Student: How does an antibody grip a site that mixes lysines, acids and histidines with stretches of loop backbone? The target is the LTD domain of the Caenorhabditis elegans intermediate filament protein ifd-1.

Target: NTQQFRSYGKGDVKIIEHKDESIVIENSNSYKSKDLSNWKINHYVNGALTGTFILPVATHIHPHEKISIHSLKSPNLMDDIVATQIYSFDFSKNTKTVLLDDVDDEVGWYAHVSYSH

Starting antibody Fv: VH: QVQLVESGGGVVRPGRSLRLSCAASGFTYRVLGMNWVRQAPGKGLEWVAYILSDDDYKYYRDSVKGRFTISRDDSKNTLYLQMNSLRTEDTAVYYCARRVRSVRAGRRQSAEMVVWGLGTTVTVSS VL: DIVMTQSPLSLSVTPGEPASISCRSSQSDDDDDGTIVLDWYLQKPGHSPQLLIYLISNRASGVPDRFSGSGSGTEYTLKISRVEAEDVGVYYCMQEFDGQQTFGQGTKLEIK

Computed backbone of the complex, before any changes:
Amino acid sequence: NTQQFRSYGKGDVKIIEHKDESIVIENSNSYKSKDLSNWKINHYVNGALTGTFILPVATHIHPHEKISIHSLKSPNLMDDIVATQIYSFDFSKNTKTVLLDDVDDEVGWYAHVSYSH
Amino acid sequence: QVQLVESGGGVVRPGRSLRLSCAASGFTYRVLGMNWVRQAPGKGLEWVAYILSDDDYKYYRDSVKGRFTISRDDSKNTLYLQMNSLRTEDTAVYYCARRVRSVRAGRRQSAEMVVWGLGTTVTVSS
Amino acid sequence: DIVMTQSPLSLSVTPGEPASISCRSSQSDDDDDGTIVLDWYLQKPGHSPQLLIYLISNRASGVPDRFSGSGSGTEYTLKISRVEAEDVGVYYCMQEFDGQQTFGQGTKLEIK
């Protein structure tokens, strides 16, 4: 089976990685921090919305910081935040994870296609 | 627990150089950035230089650009400040400081903290 | 080139009473690309500084909830709801803009 990853972002804060029930968000700005309070993560499996996580107040990302966000499924101690309303970032299926700002404008997304025969 | 210890201060004449070191010990936290901050006798705090966790990004106050160089050696867990062409107005206690965040699983991002050293004194006089 | 102006420069407070320190930036960060980096530090007598509040309103690890920060635009405030003897020292605001960090001149808090 062929796996394909595609991504999009229109600002300094992007989802840069999906793995092991986590996503990783990075701020590529070299000197400005970003307040992610009330930003949202929507997770889609086979086109259907499966969960929405609202980032809590006081979530911040400093220049070049990477923040890991884990699903509820078997979270580990190395992740920064557990997304309590997303049971699984299920990479065994076609998925799309969308990052939205606090006024619900799409900031970016990261997509995984697990089958292409 | 993280501890920071500065060294390398001293008394020097104008035009000379000093190299400050800041050695870190204790548990490793995620480092968000590292600073040198100075305080002249009887005066307030003054930022000198900053290096991000990605050491390609270094920033300096204007009055020290071209004279001071911030650097890090991750194998020694040490931050440096090379101070060239020292002037009497560089006289101060120099602190190193690290902005850090602990990593833990939870619903909320962990709070930040800034760990400060005890300072090392630089006196530039003729 | 940002100048951070604190007021008052000195404050004498009866224990148990509130205190408020303001910090004015000479320039507003109206850029949509970033968050205002505005921190508050305390330097107790004979000690290194310590972070109290980061990014306007977030308490640093281990800081009691009697400390709070607020503000927007060019005006920022640190409040202590009930001053204790251990709060004595010099309070500094600090703003980061374009890779530069600027401290205010400091506010000395004393117990009356």

Tutor: It has to match charge locally, offer hydrogen bonds and cover the nonpolar patches. All structures and outcomes here are computed rather than measured, with each effect coming from a comparison of predicted interfaces. Numbering is sequential along each chain, not by an antibody scheme.

Student: Heavy-chain Y57 rests against target H64, while light-chain I36 has no steady contact. If built, would heavy-chain Y57R with light-chain I36L beat the starting design?

Tutor: Probably not; they are predicted to be even, so neither mutation is kept. The arginine adds a hydrogen bond to H64 and the leucine reaches target Y31 and K32, but heavy-chain R30 loses its salt bridge to target D80, perhaps offsetting them.

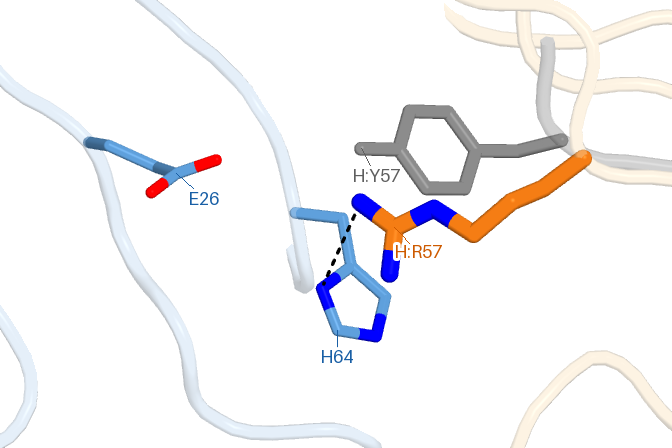
Heavy-chain Y57R near target E26 and H64, with the old side chain gray, the new one orange and target residues blue. In every panel, a dashed line is a polar contact in that particular model; the description keeps to bonds found in a majority of the models.

Student: Light-chain D33 grazes target K32 and K34, and light-chain L55 lies against target S33, H60 and H62. True or false: D33Q/L55N weakens binding.

Tutor: True, as modelled. The glutamine meets K32, but the asparagine keeps only H60 and the pose shifts. Leucine's nonpolar surface probably covers the histidine rings better, though neither mutation is isolated.

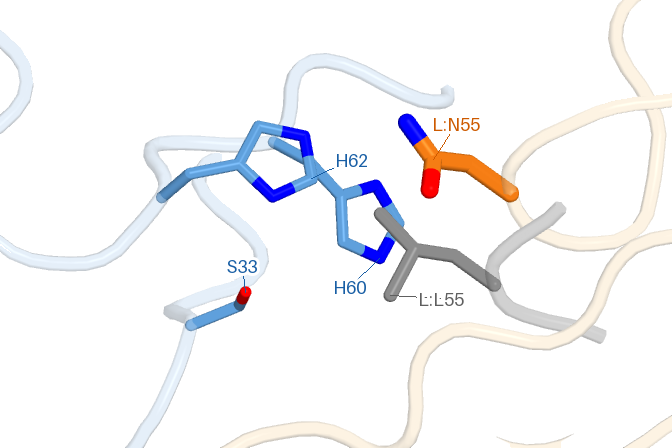
Light-chain L55N with target S33, H60 and H62.

Student: Heavy-chain R30 pairs with target D80 and hydrogen-bonds to target K66's backbone. Heavy-chain R107 skims target F53 and P56; light-chain G99 has no steady partner. Will heavy-chain R30W/R107M with light-chain G99F engage the target more strongly?

Tutor: No, less strongly, by prediction. The phenylalanine finds target S30, P63 and H64, but the pose moves. Tryptophan lies on target D79 and D80 without either of arginine's polar bonds, plausibly a poor trade beside acids.

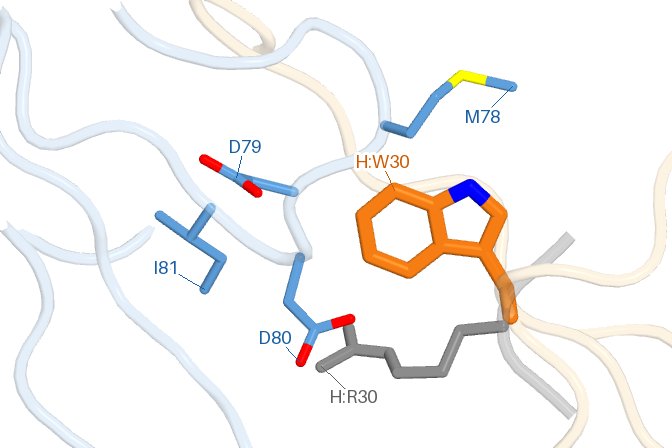
Heavy-chain R30W with target M78, D79, D80 and I81.

Student: Heavy-chain R104 brushes target L77, D79 and D80. Does heavy-chain R104Q with light-chain G99D lose or gain affinity?

Tutor: It loses a great deal of predicted affinity, and no reliable pose emerges, so contacts cannot explain why. The starting design stands.

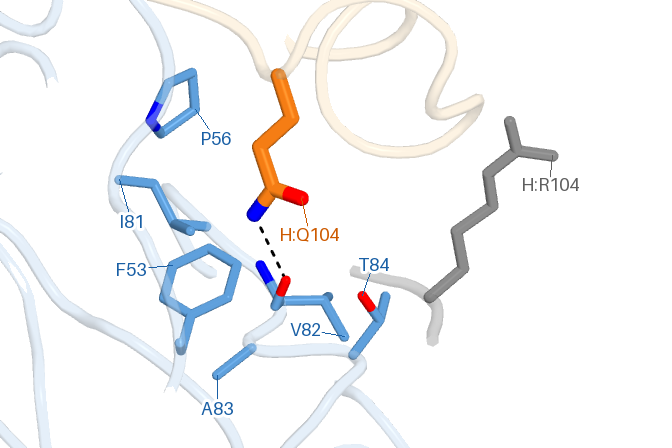
Heavy-chain R104Q with target F53, P56, I81 and V82.

Student: Light-chain D98 only grazes target Y31. Does D98L bind more tightly or more loosely?

Tutor: More tightly, in the prediction, making it the best design so far. Leucine settles against target S30 and Y31, and probably helps by covering the aromatic ring that aspartate hardly uses here.

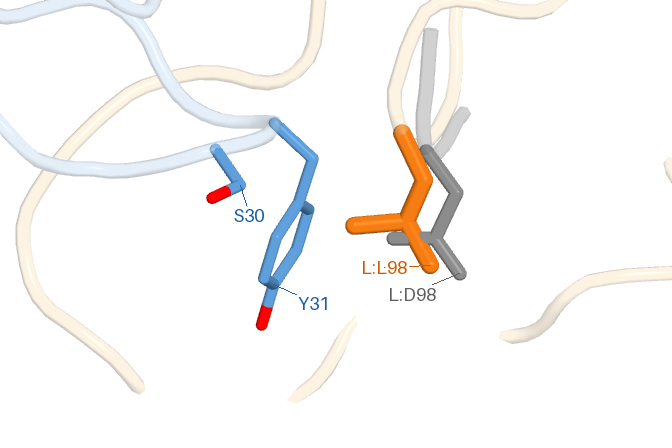
Light-chain D98L with target S30 and Y31.

Student: Heavy-chain Y57 now both touches and hydrogen-bonds to target H64. Would Y57K beat the best design so far?

Tutor: Probably not; they are computed to be even, and tyrosine stays. Lysine preserves both interactions, suggesting that an aromatic ring is unnecessary here.

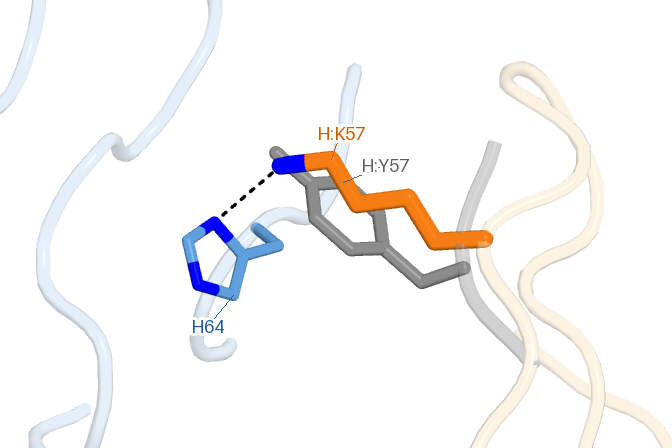
Heavy-chain Y57K with target H64.

Student: Light-chain F97 and L98 both contact target Y31, the leucine also target S30. True or false: with F97Y/L98D, the antibody binds less well.

Tutor: False; it is predicted to bind just as well, and the pair is set aside. Tyrosine keeps Y31, while aspartate makes backbone and side-chain hydrogen bonds with S30, which may make up for leucine's packing.

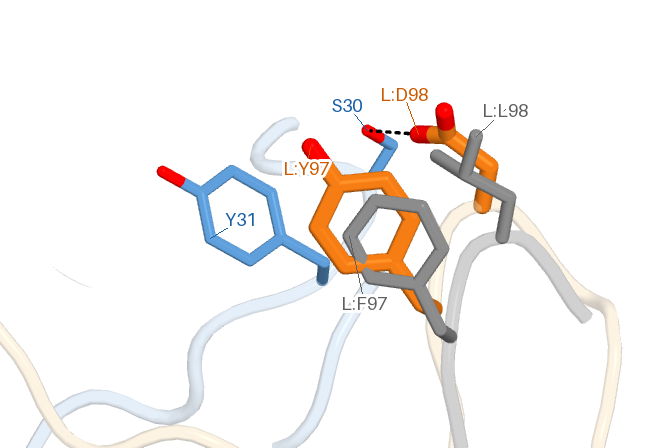
Light-chain F97Y/L98D with target S30 and Y31.

Student: Heavy-chain V103 has no steady partner now, while heavy-chain R108 hydrogen-bonds to target N38 and pairs backbones with target V57. Will V103Y/R108Q strengthen binding?

Tutor: No, modelled binding is about as strong, so neither is retained. Both new residues meet target P56, and glutamine swaps N38 for target I54's backbone. The V57 pairing survives, which may explain the tolerance.

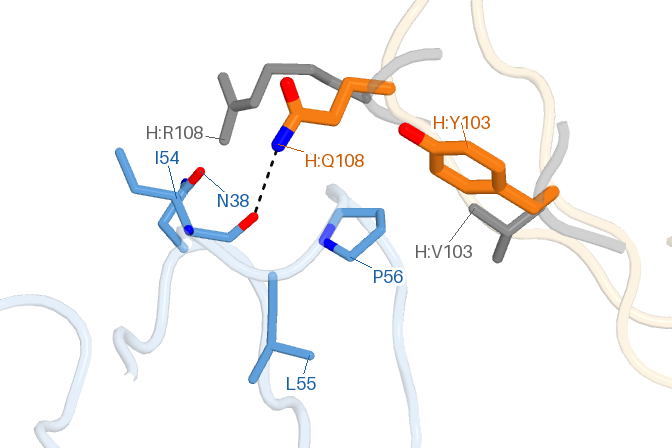
Heavy-chain V103Y/R108Q with target N38, I54, L55 and P56.

Student: Heavy-chain S110 also pairs backbones with target V57. Does S110G lose or gain affinity?

Tutor: It suffers a large predicted loss. That bond disappears, the pose shifts, and light-chain D33 loses a salt bridge to target K34. Glycine has the same backbone bonding groups, so the likely problem is extra flexibility in CDR-H3, the third heavy-chain binding loop.

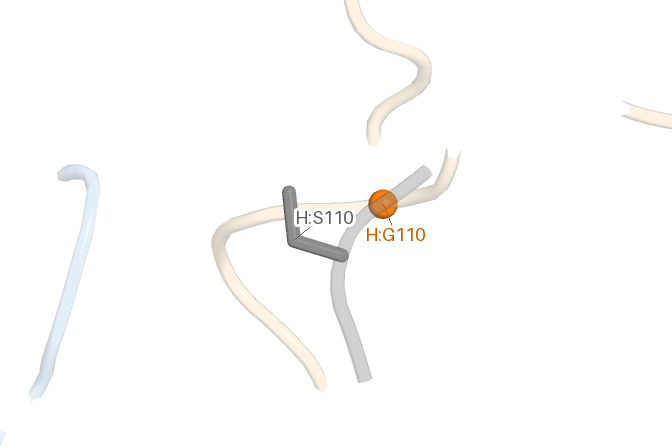
Close-up of heavy-chain S110G.

Student: Heavy-chain D54 forms a salt bridge with target K66, and light-chain I36 now touches target K32. Does heavy-chain D54S/S110A with light-chain I36L bind more tightly or more loosely?

Tutor: Neither; expected binding is similar, and nothing carries forward. Alanine preserves the bond to target V57 and leucine adds target Y31, but serine merely touches K66, and some packing on target H64 goes. Gains and losses may cancel.

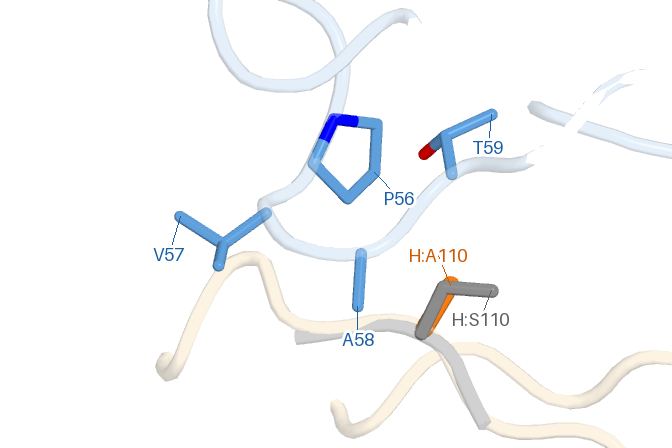
Heavy-chain S110A with target P56, V57, A58 and T59.

Student: Take heavy-chain S110A with light-chain F97Y, at the positions contacting target V57 and Y31. Would that variant beat the best design so far?

Tutor: Most likely, yes, the prediction says, and both mutations carry forward. Both contacts persist, and heavy-chain R99 gains target H62. Alanine may steady the loop where glycine loosens it, but the contacts explain little, and neither mutation earns the credit alone.

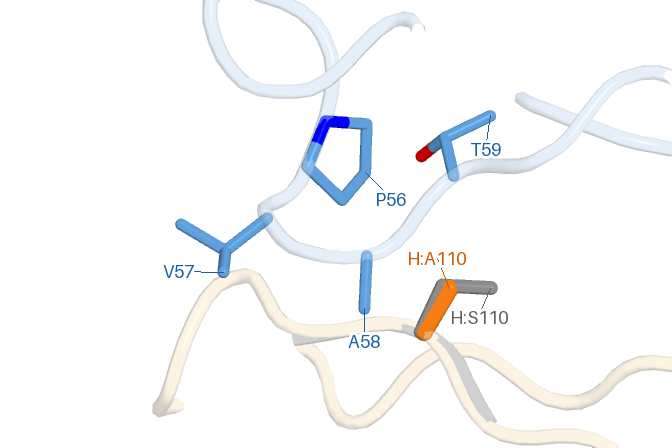
Heavy-chain S110A beside target P56 through T59.

Student: Heavy-chain R108 now contacts target N38, L55, P56 and V57. Heavy-chain D54 still holds target K66, and light-chain L98 target S30 and Y31. True or false: heavy-chain D54S/R108E with light-chain L98D binds less well.

Tutor: True, though the predicted drop is slight. Serine hydrogen-bonds to K66's backbone and aspartate to S30's, but glutamate hardly reaches the target. Unlike arginine or glutamine, its side chain cannot donate hydrogen bonds, which may matter here.

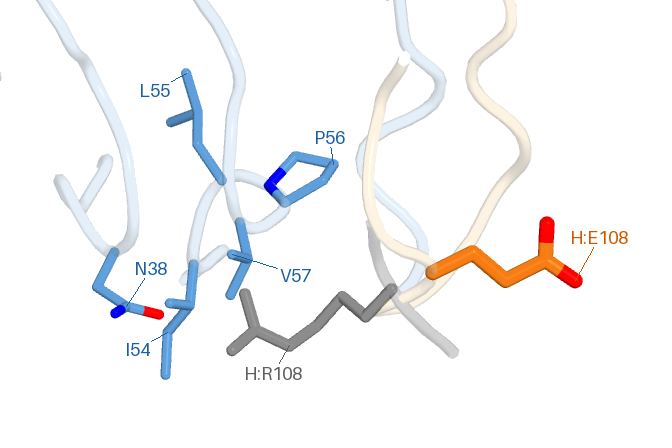
Heavy-chain R108E with target N38, I54, L55, P56 and V57.

Student: Heavy-chain Y57 still touches and hydrogen-bonds to target H64. Will heavy-chain D54S/Y57R with light-chain L98D engage the target more strongly?

Tutor: Yes, more strongly as modelled, and all three are kept. Serine bonds to H64's backbone, arginine lies against H64, and aspartate hydrogen-bonds with target S30. Heavy-chain R107 and Q109 also gain backbone bonds to target V57. Each mutation appears earlier without a gain, so the benefit probably depends on context.

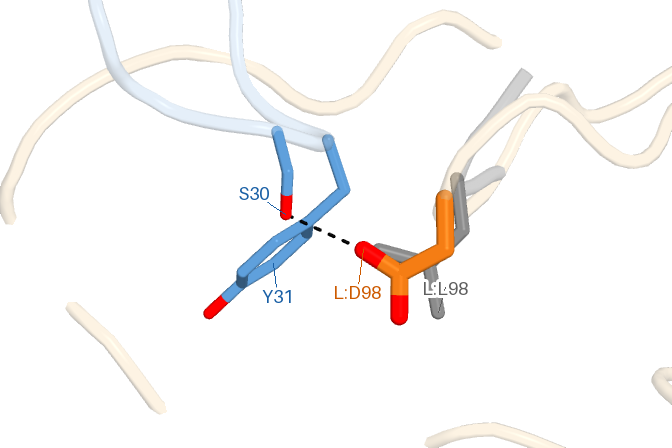
Light-chain L98D with target S30 and Y31.

Student: So heavy-chain R57 touches target H64 and heavy-chain R107 pairs with target V57, while light-chain G99 skims target S30. Does heavy-chain R57H/R107I with light-chain G99Q lose or gain affinity?

Tutor: It loses predicted affinity. Glutamine hydrogen-bonds to H64, but histidine and isoleucine make no steady contact, and heavy-chain Q109 also releases V57. Losing that backbone pairing may outweigh the new bond.

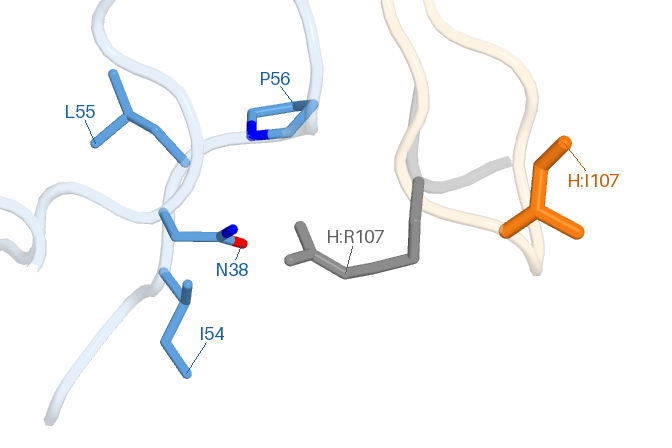
Heavy-chain R107I with target N38, I54, L55 and P56.

Student: Heavy-chain R104 touches target P56, heavy-chain Q109 runs along target V57 to T59, and light-chain Y97 meets target Y31. Does heavy-chain R104S/Q109R with light-chain Y97F bind more tightly or more loosely?

Tutor: Neither; computed binding is about equal, and the design stays unchanged. Phenylalanine keeps Y31, but serine loses contact and arginine only brushes the target. The contacts do not explain why this costs so little.

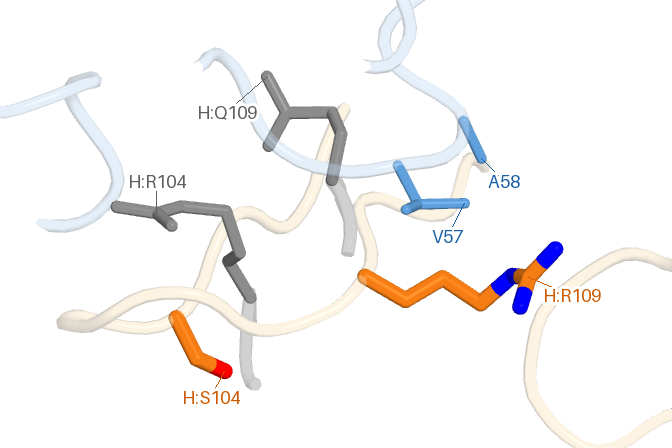
Heavy-chain R104S/Q109R with target V57 and A58.

Student: Heavy-chain R30 bonds to target K66's backbone. Heavy-chain R101 bonds to target H60's backbone and forms a salt bridge with target E65. Light-chain framework residue Y54 grazes H60. Would heavy-chain R30I/R101Q with light-chain Y54L beat the best design so far?

Tutor: Probably not; it is predicted to fall far short. Isoleucine and leucine make little or no contact, and glutamine bonds to target A58's backbone instead. Losing the arginines' polar bonds is a plausible cause, though the three effects cannot be separated.

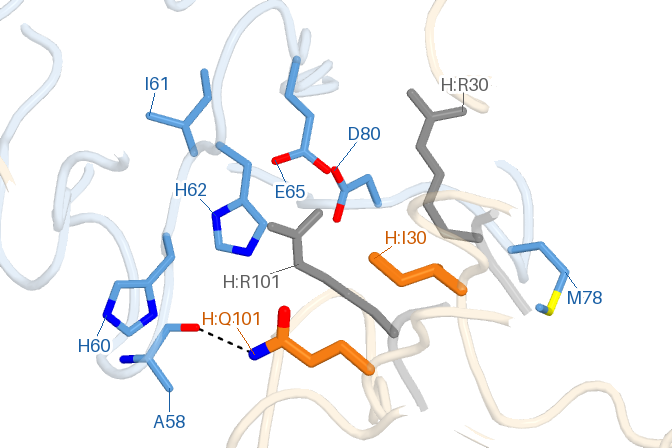
Heavy-chain R30I/R101Q with target A58, H60, E65, M78 and D80.

Student: Light-chain Q101 has no steady target contact. True or false: Q101H weakens binding.

Tutor: True, and the predicted loss is large, with no dependable pose. This glutamine may support loop shape or pairing between the antibody chains, but no contacts establish that.

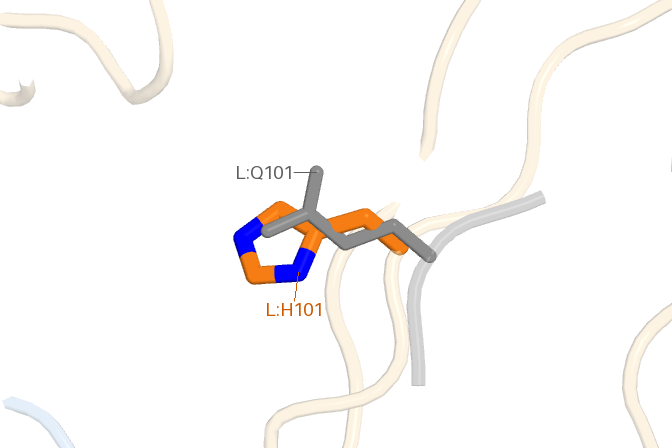
Close-up of light-chain Q101H.

Student: Heavy-chain R57 rests on target H64, heavy-chain Y59 brushes it, and light-chain T35 pairs backbones with target S33. Will heavy-chain R57W/Y59L with light-chain T35S engage the target more strongly?

Tutor: No, far less strongly, by prediction. Tryptophan keeps H64 and serine adds a bond to S33, but leucine has no steady contact. Heavy-chain L52 loses H64, and heavy-chain R30 its bond to target K66. Tryptophan's bulk may disturb its neighbours, though it is not isolated.

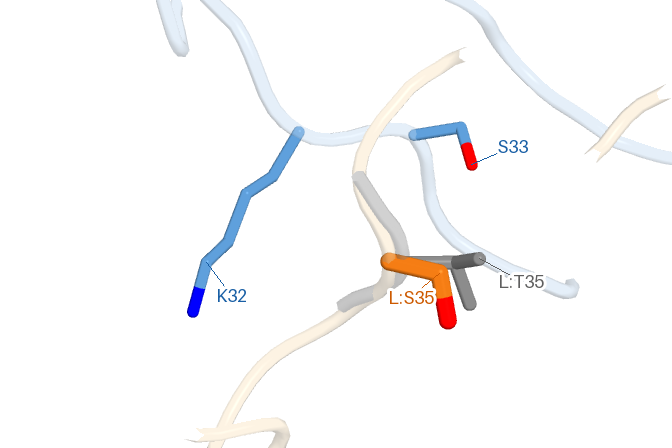
Light-chain T35S with target K32 and S33.

Student: Which design is best overall?

Tutor: The one with heavy-chain D54S/Y57R/S110A and light-chain F97Y, with light-chain position 98 back at aspartate. It is predicted to bind far better than the start, with a confidently modelled interface.

Final design: VH: QVQLVESGGGVVRPGRSLRLSCAASGFTYRVLGMNWVRQAPGKGLEWVAYILSSDDRKYYRDSVKGRFTISRDDSKNTLYLQMNSLRTEDTAVYYCARRVRSVRAGRRQAAEMVVWGLGTTVTVSS VL: DIVMTQSPLSLSVTPGEPASISCRSSQSDDDDDGTIVLDWYLQKPGHSPQLLIYLISNRASGVPDRFSGSGSGTEYTLKISRVEAEDVGVYYCMQEYDGQQTFGQGTKLEIK

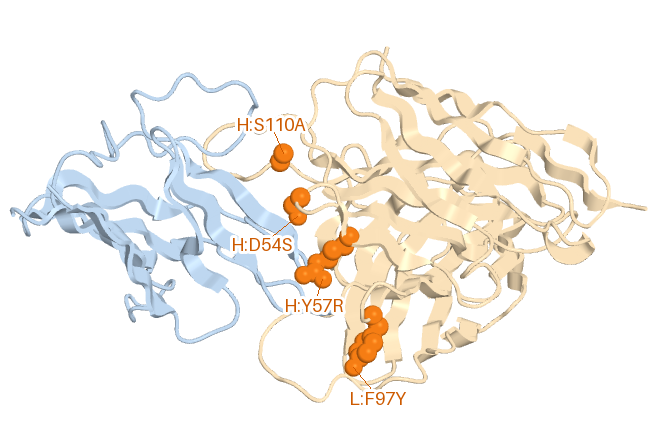
The final complex, with the target pale blue, the binder pale orange and side chains that differ from the start as orange spheres.

Student: What does this target want from a binder?

Tutor: The predictions favor backbone hydrogen bonds supported by locally matched charges. In the heavy chain, that means CDR-H3 pairing with target V57, alanine or serine at 110, R101 against target E65, and R30 reaching target K66's backbone. Target H64 suits a small polar residue at heavy-chain 54 and arginine, lysine or tyrosine at 57.

In the light chain, they favor aspartates facing target K32 and K34, leucine at 55 against target H60 and H62, and an aromatic ring at 97 on target Y31. Light-chain 98 can pack as leucine or hydrogen-bond as aspartate, depending on context.

They argue most directly against glycine at heavy-chain 110 and histidine at light-chain 101. With less certainty, since these mutations come in combinations, they also disfavor removing heavy-chain R30 or R101, placing histidine or tryptophan at heavy-chain 57, making light-chain L55 polar, and replacing light-chain G99.